Researcher: The target is a Mur ligase C-terminal domain-containing protein from unclassified Candidatus Rokubacteria.

Target sequence: MTVVDDYGHHPAEIRATLAAAKAGFDCRVVTVFQPHRYTRTQHLRQEFLTAFNQADVLVVLDIYAAGEAPLPGVTAEALAEGIRAHGHRNVTYLGSARARAVEHLAEIVRTGDLVLTLGAGDVGQLGPELLKRLEADSLDGRSKC

Starting minibinder: MEAVERELDGGRRVLEVVVDGRVRDSVPIAELSENERRLIAALAERLPDLLVEPAAPTPRGRRYIRIRPRQ

Predicted starting complex, target first:
Amino acid sequence: MTVVDDYGHHPAEIRATLAAAKAGFDCRVVTVFQPHRYTRTQHLRQEFLTAFNQADVLVVLDIYAAGEAPLPGVTAEALAEGIRAHGHRNVTYLGSARARAVEHLAEIVRTGDLVLTLGAGDVGQLGPELLKRLEADSLDGRSKC
Amino acid sequence: MEAVERELDGGRRVLEVVVDGRVRDSVPIAELSENERRLIAALAERLPDLLVEPAAPTPRGRRYIRIRPRQ
Repeated sequence: MTVVDDYGHHPAEIRATLAAAKAGFDCRVVTVFQPHRYTRTQHLRQEFLTAFNQADVLVVLDIYAAGEAPLPGVTAEALAEGIRAHGHRNVTYLGSARARAVEHLAEIVRTGDLVLTLGAGDVGQLGPELLKRLEADSLDGRSKC
Repeated sequence: MEAVERELDGGRRVLEVVVDGRVRDSVPIAELSENERRLIAALAERLPDLLVEPAAPTPRGRRYIRIRPRQ
């Protein structure tokens, strides 16, 4: 299993990374997205709604504020709902708790999956934490991948 | 832009990211899987300036790869 941490957080970068993942790996792509800044999430909302079409599984985490104040109606949960409404079949919103995201991913990943974390915030820490958890689970005979 | 596998002196293999005929990055591939090599090549074709930082495999053969665009 491979975990890739990509700084990309604009829709065009996301589409390029997902296209590369599908071309390089003949496998399921499990994607975790942390939007970066409320203003970017608002301004690029329409482009985000179709940016994840090549992700087989999408997990959306809370917006990384990067020092910005929240904007009314601009939330990661609303973005996840918009993506689902535009036809994505497998979108889950998990909020901000990275330990909860690690637990969720450890339950859903399969042998041969590519896990892709996307964002410029602290989502990049999730990959190493997931691998540490899966390594520990393998020692106990609990790993599913 | 393209990604090209090369063998260096001493038998070490790298994946070179070439932009405008110049090597912009060189990623050690001796420990990379075939799927990981294909992924890096596909990224190099789609993203003009990337930094690829693979970690050593875990004891169970799992891998973490950090990828950043160059500014």

Modeller: Every structure and binding effect here is computed, and none is measured.

Researcher: The first step is R62H+I65V. The binder's loop residue R62 touches target L131, forms a salt bridge with E135 and hydrogen-bonds to L134, S138, S143 and C145. Its I65 pairs backbones with target V3 and D5 and touches T2. Is binding tighter or looser?

Modeller: Neither; it is predicted to be about the same, so the starting design remains the current lead. H62 gives up that polar network but keeps L131 and hydrogen-bonds to the target's M1 backbone. V65 loses T2 but keeps the pairing, which probably matters more.

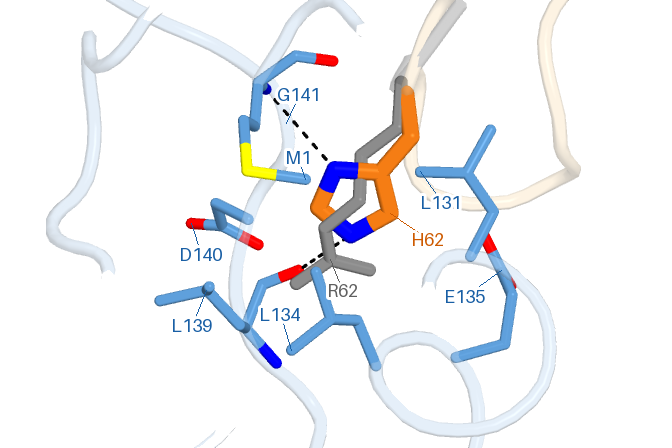
R62H near target M1, L131 and E135, with the old side chain gray, the new one orange and target residues blue. Each close-up shows one of several predicted models, with close polar atoms joined by dashes; a bond that most other predictions lack is treated as absent in the text.

Researcher: Next is R63Q+I67V, in the binder's pairing strand. R63 makes backbone bonds with target M1 and V3; I67 does so with D5 and Y7, and touches V4. Is recognition compromised?

Modeller: Yes, severely in the prediction. The variant has no reliable placement on the target. Valine may cover V4 less well, but either change could be responsible.

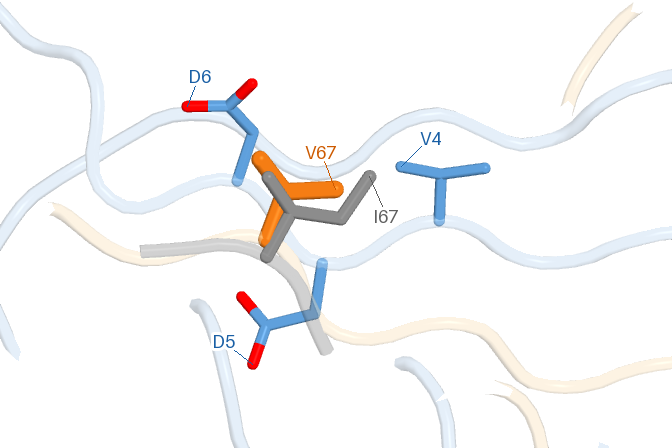
I67V beside target V4, D5 and D6.

Researcher: Would P59T strengthen the grip? This binder loop proline only grazes target E135.

Modeller: No, the predicted grip weakens. T59 makes no lasting contact, while binder R60 loses its hold on E135 and R62 its bond to target L134. Proline's rigid ring may shape the loop for those neighbours.

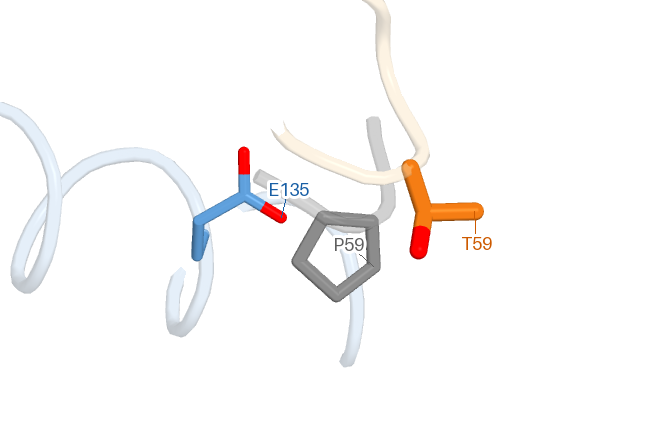
P59T near target E135.

Researcher: In A42K+G61A, the binder's helical A42 rests against target A20, and its loop G61 brushes M1. Does this raise, lower or preserve binding?

Modeller: It lowers predicted binding sharply. No dependable complex emerges. Lysine might crowd the target helix, or alanine might restrict a turn that needs glycine; the pair cannot tell us which.

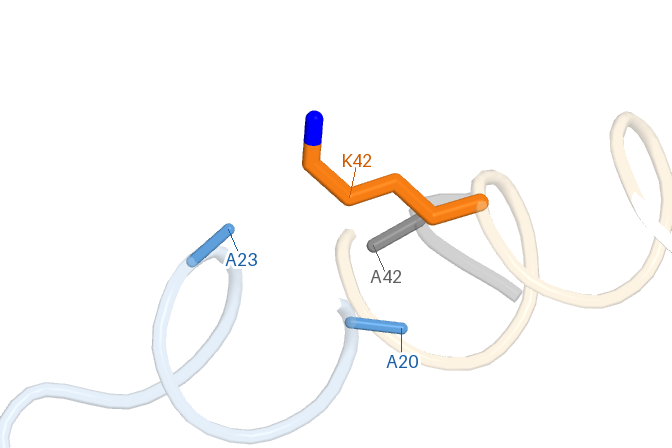
A42K facing target A20 and A23.

Researcher: With R60N+R66Y, the binder's loop R60 touches and hydrogen-bonds to target E135 and S138, while its strand R66 skims D5. Tighter or looser?

Modeller: Far looser, by prediction. The binding position is again uncertain. Removing positive charge near acidic target residues is a plausible cause, though neither change is isolated.

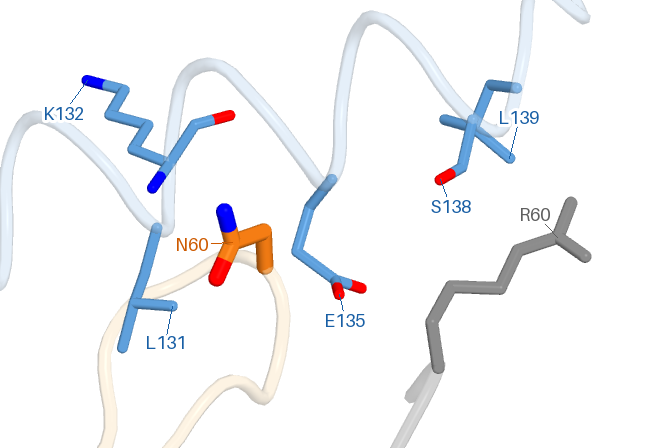
R60N laid onto the earlier design's pose, near target E135, S138 and L139.

Researcher: Does P59K, replacing the binder proline that grazes target E135, compromise recognition?

Modeller: Yes, predicted recognition suffers. K59 gains a backbone hydrogen bond to E135, but binder R62 loses its bonds to target L134, S143 and C145. Threonine also fared worse, which suggests that proline's shape is what counts.

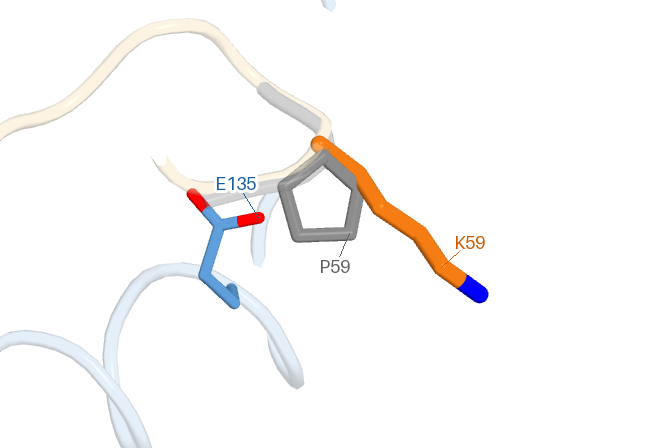
P59K near target E135.

Researcher: The binder's helical N35 lies against target F25. Would N35W strengthen the grip?

Modeller: No, the modelled grip is weaker. W35 touches F25 and C27, but binder R38 loses target G24 and L39 loses A21. The bulky ring may nudge the helix off its seat.

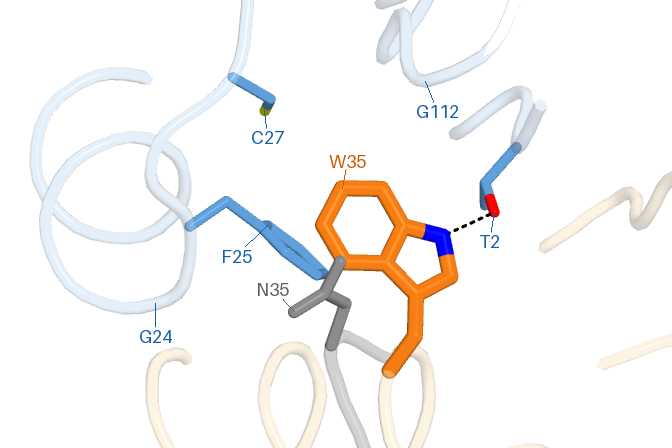
N35W beside target G24, F25 and C27.

Researcher: L50K changes a residue in another binder strand, with no persistent target contact. Does it raise, lower or preserve binding?

Modeller: It raises predicted binding and becomes the current lead. K50 forms a salt bridge with target D6 and lies against Y7. The binder helix shifts its contacts, losing target A20 at A42 and gaining A23 at R46. A long, positive side chain seems to reach an acidic patch that leucine could not use.

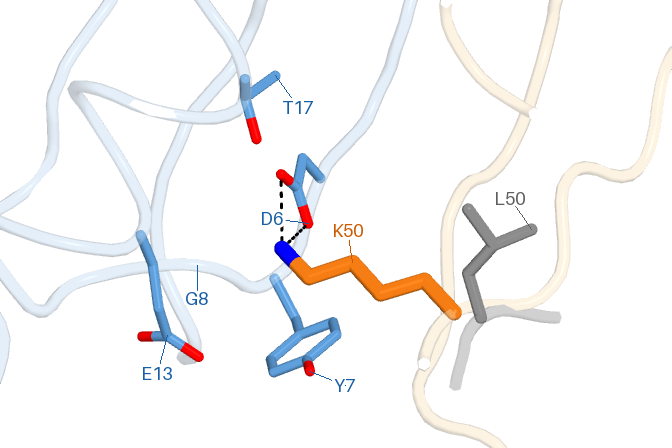
L50K near target D6, Y7 and E13.

Researcher: The binder's helical E36 hardly reaches target T2. Does E36D bind more tightly or loosely than the current lead?

Modeller: About equally in the prediction, so it is not kept. D36 touches and hydrogen-bonds to T2, but such a bond may gain little over bonding to water.

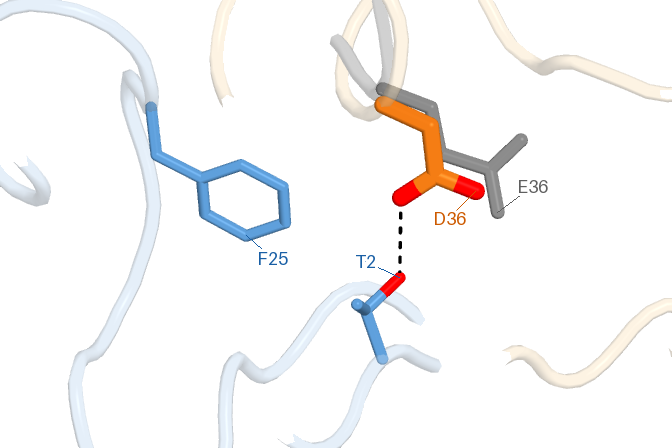
E36D near target T2 and F25.

Researcher: Consider L39V+L47A. The binder's helical L39 nestles against target A21, F25 and L114 and makes a backbone bond with G24; its loop L47 touches A16 and T17. Is recognition compromised?

Modeller: Yes, it is predicted to decline. V39 only skims the surface, and A47 loses regular contact. Both shorter side chains probably bury less hydrophobic area, though their shares of the loss are unknown.

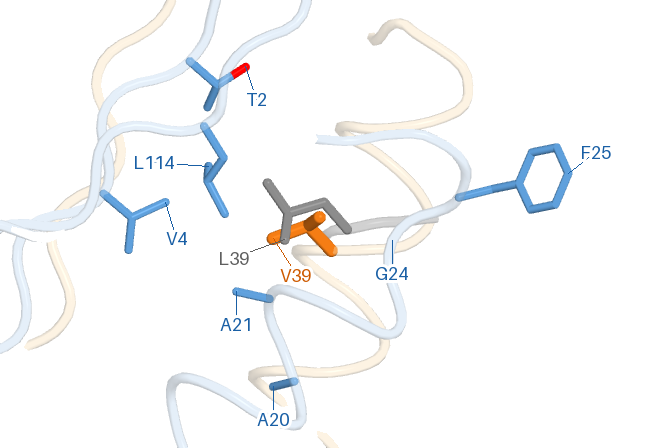
L39V among target A21, G24, F25 and L114.

Researcher: The binder's strand residue Y64 sits against target V3, D5 and P128, hydrogen-bonding to D5. Would Y64L strengthen the grip?

Modeller: No, predicted binding stays roughly level, and the current lead stands. L64 keeps V3 and P128 but loses D5, which now forms salt bridges with binder R66 and R68. K50 also reaches target E13. These gains may offset the missing hydroxyl.

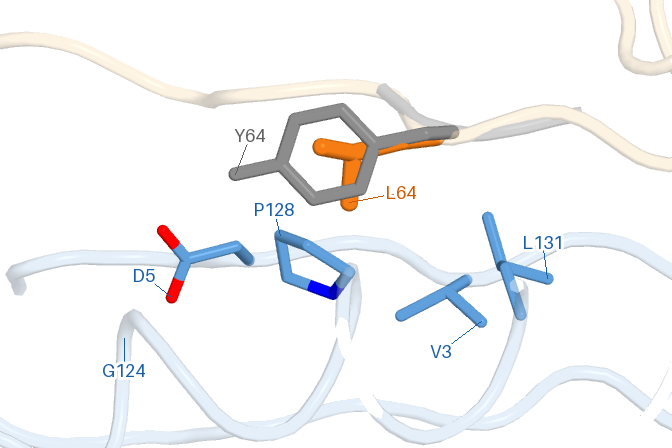
Y64L beside target V3, D5 and P128.

Researcher: In N35E+R62E, binder N35 touches target F25, and R62 holds its network around E135. Is binding raised, lowered or preserved?

Modeller: Lowered, the prediction says. The binder's E35 still touches F25, but E62 retains only target L131. Repulsion from the target's E135 is plausible, although the change at 35 may contribute.

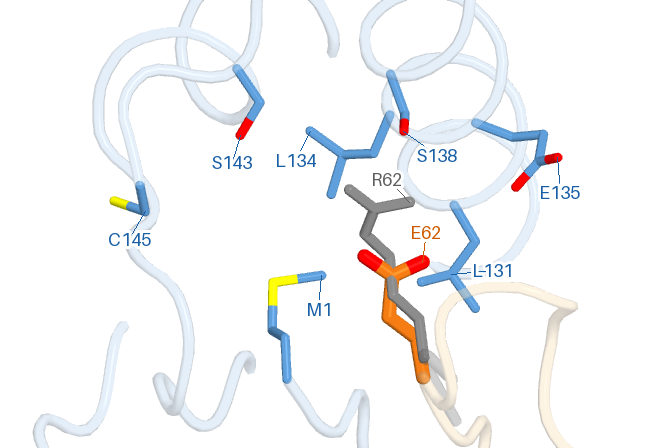
R62E near target L131, E135 and S138.

Researcher: R38L+R62L replaces the binder's helical R38, against target G24, and the same networked R62. Tighter or looser?

Modeller: Looser, as modelled. L38 scarcely meets G24, and L62 touches target L131 and L134 without polar bonds. The variant with histidine at 62 held level without arginine's network, so that loss alone may not explain this; R38L could matter too.

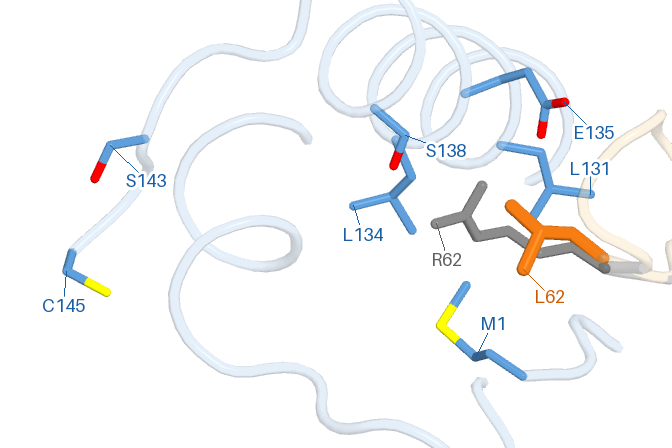
R62L near target L131, L134 and E135.

Researcher: Now A56R+Y64L. The binder's loop A56 has no regular target contact, and Y64 touches target V3, D5 and P128. Is recognition compromised?

Modeller: No, predicted recognition improves, and this becomes the current lead. L64 keeps V3 and P128, binder R66 pairs with target D5, K50 with E13, and E36 hydrogen-bonds to T2. Y64L alone was neutral, which points to A56R or the combination. Yet R56 makes no lasting contact, so the contacts leave the gain unexplained.

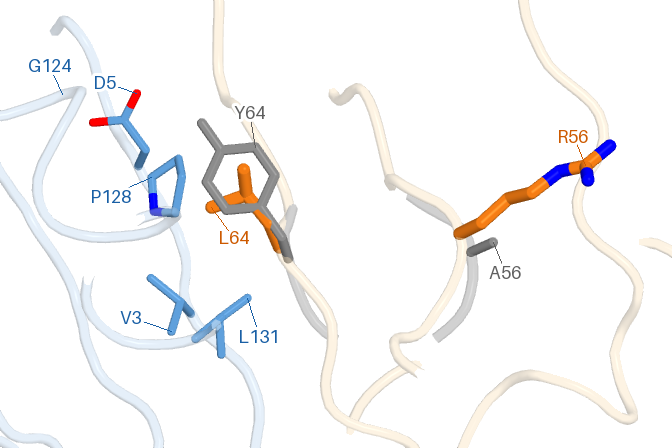
Y64L, from A56R+Y64L, beside target V3, D5 and P128.

Researcher: Binder R63 pairs its backbone with target M1 and V3. Would R63L strengthen the grip?

Modeller: No, it is expected to weaken. L63 touches target T2 and keeps the V3 pairing, but loses M1. Binder R60 also lets go of target E135, and E36 loses its bond to T2. Arginine may help position the strand's start and the preceding loop.

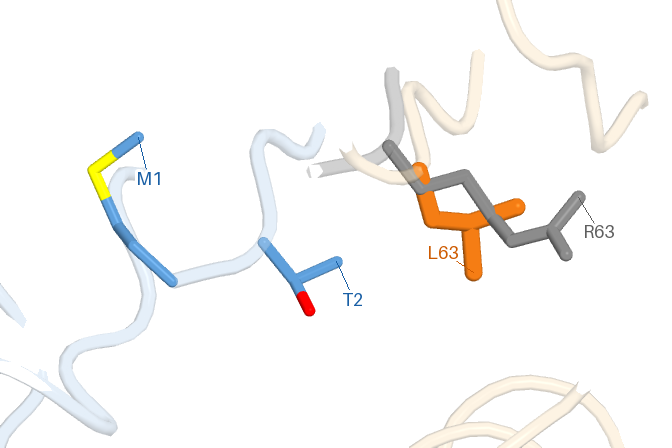
R63L beside target M1 and T2.

Researcher: In E36D+R63L, binder E36 touches and hydrogen-bonds to target T2, and R63 pairs with M1 and V3. Is binding raised, lowered or preserved?

Modeller: Predicted binding is lowered. D36 keeps the T2 bond, but L63 again loses M1, and binder R62 loses its bond to target L134. E36D was neutral earlier and R63L worse alone, so the leucine is the likelier cause.

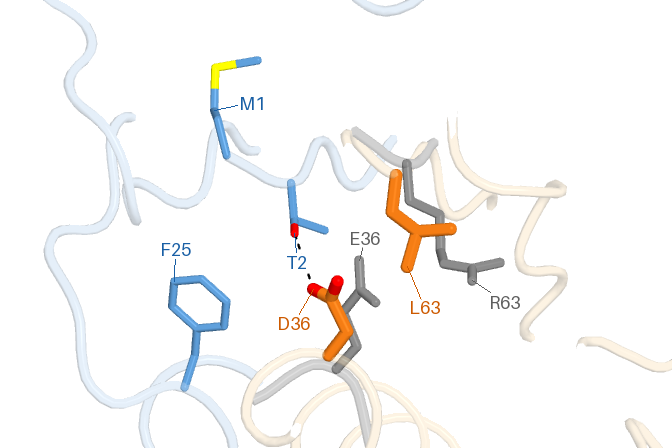
E36D+R63L near target M1, T2 and F25.

Researcher: Which design is best overall?

Modeller: The one carrying L50K+A56R+Y64L. It is predicted to bind far better than the start, with a confidently modelled interface.

Its sequence: MEAVERELDGGRRVLEVVVDGRVRDSVPIAELSENERRLIAALAERLPDKLVEPARPTPRGRRLIRIRPRQ

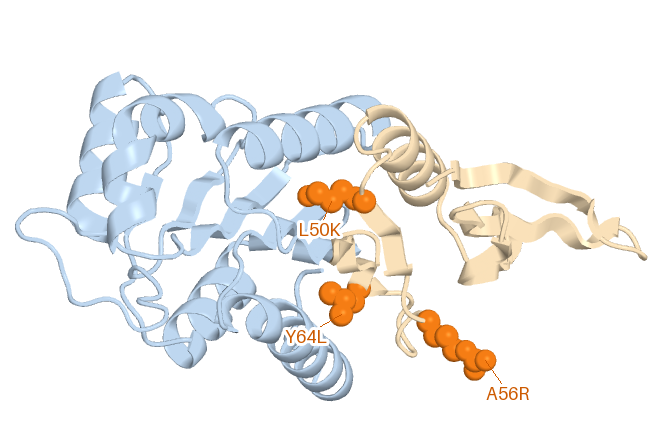
The whole final complex, with the target pale blue, the binder pale orange and side chains that differ from the start as orange spheres.

Researcher: What does this target want from a binder?

Modeller: The predictions favor a binder strand, positions 63 to 67, paired along target M1 to D5. Arginine is preferred at 63, while either leucine or tyrosine can cover target V3 and P128 from 64. They favor positive charge near the target's acids: binder K50 by D6 and E13, R66 by D5, and R60 and R62 around E135. Lysine at 50 is the clearest individual gain, and R56 accompanies another for unclear reasons.

Against target A16 to F25, the favored design has hydrophobic L39, L43 and L47, with small A42. Predictions argue against tryptophan at 35, leucine at 63 and replacing P59. More tentatively, since the evidence comes from paired changes, they discourage shortening L39, L47 or I67, enlarging A42 or G61, removing the arginines at 38, 60 or 66, and putting glutamate or leucine at 62.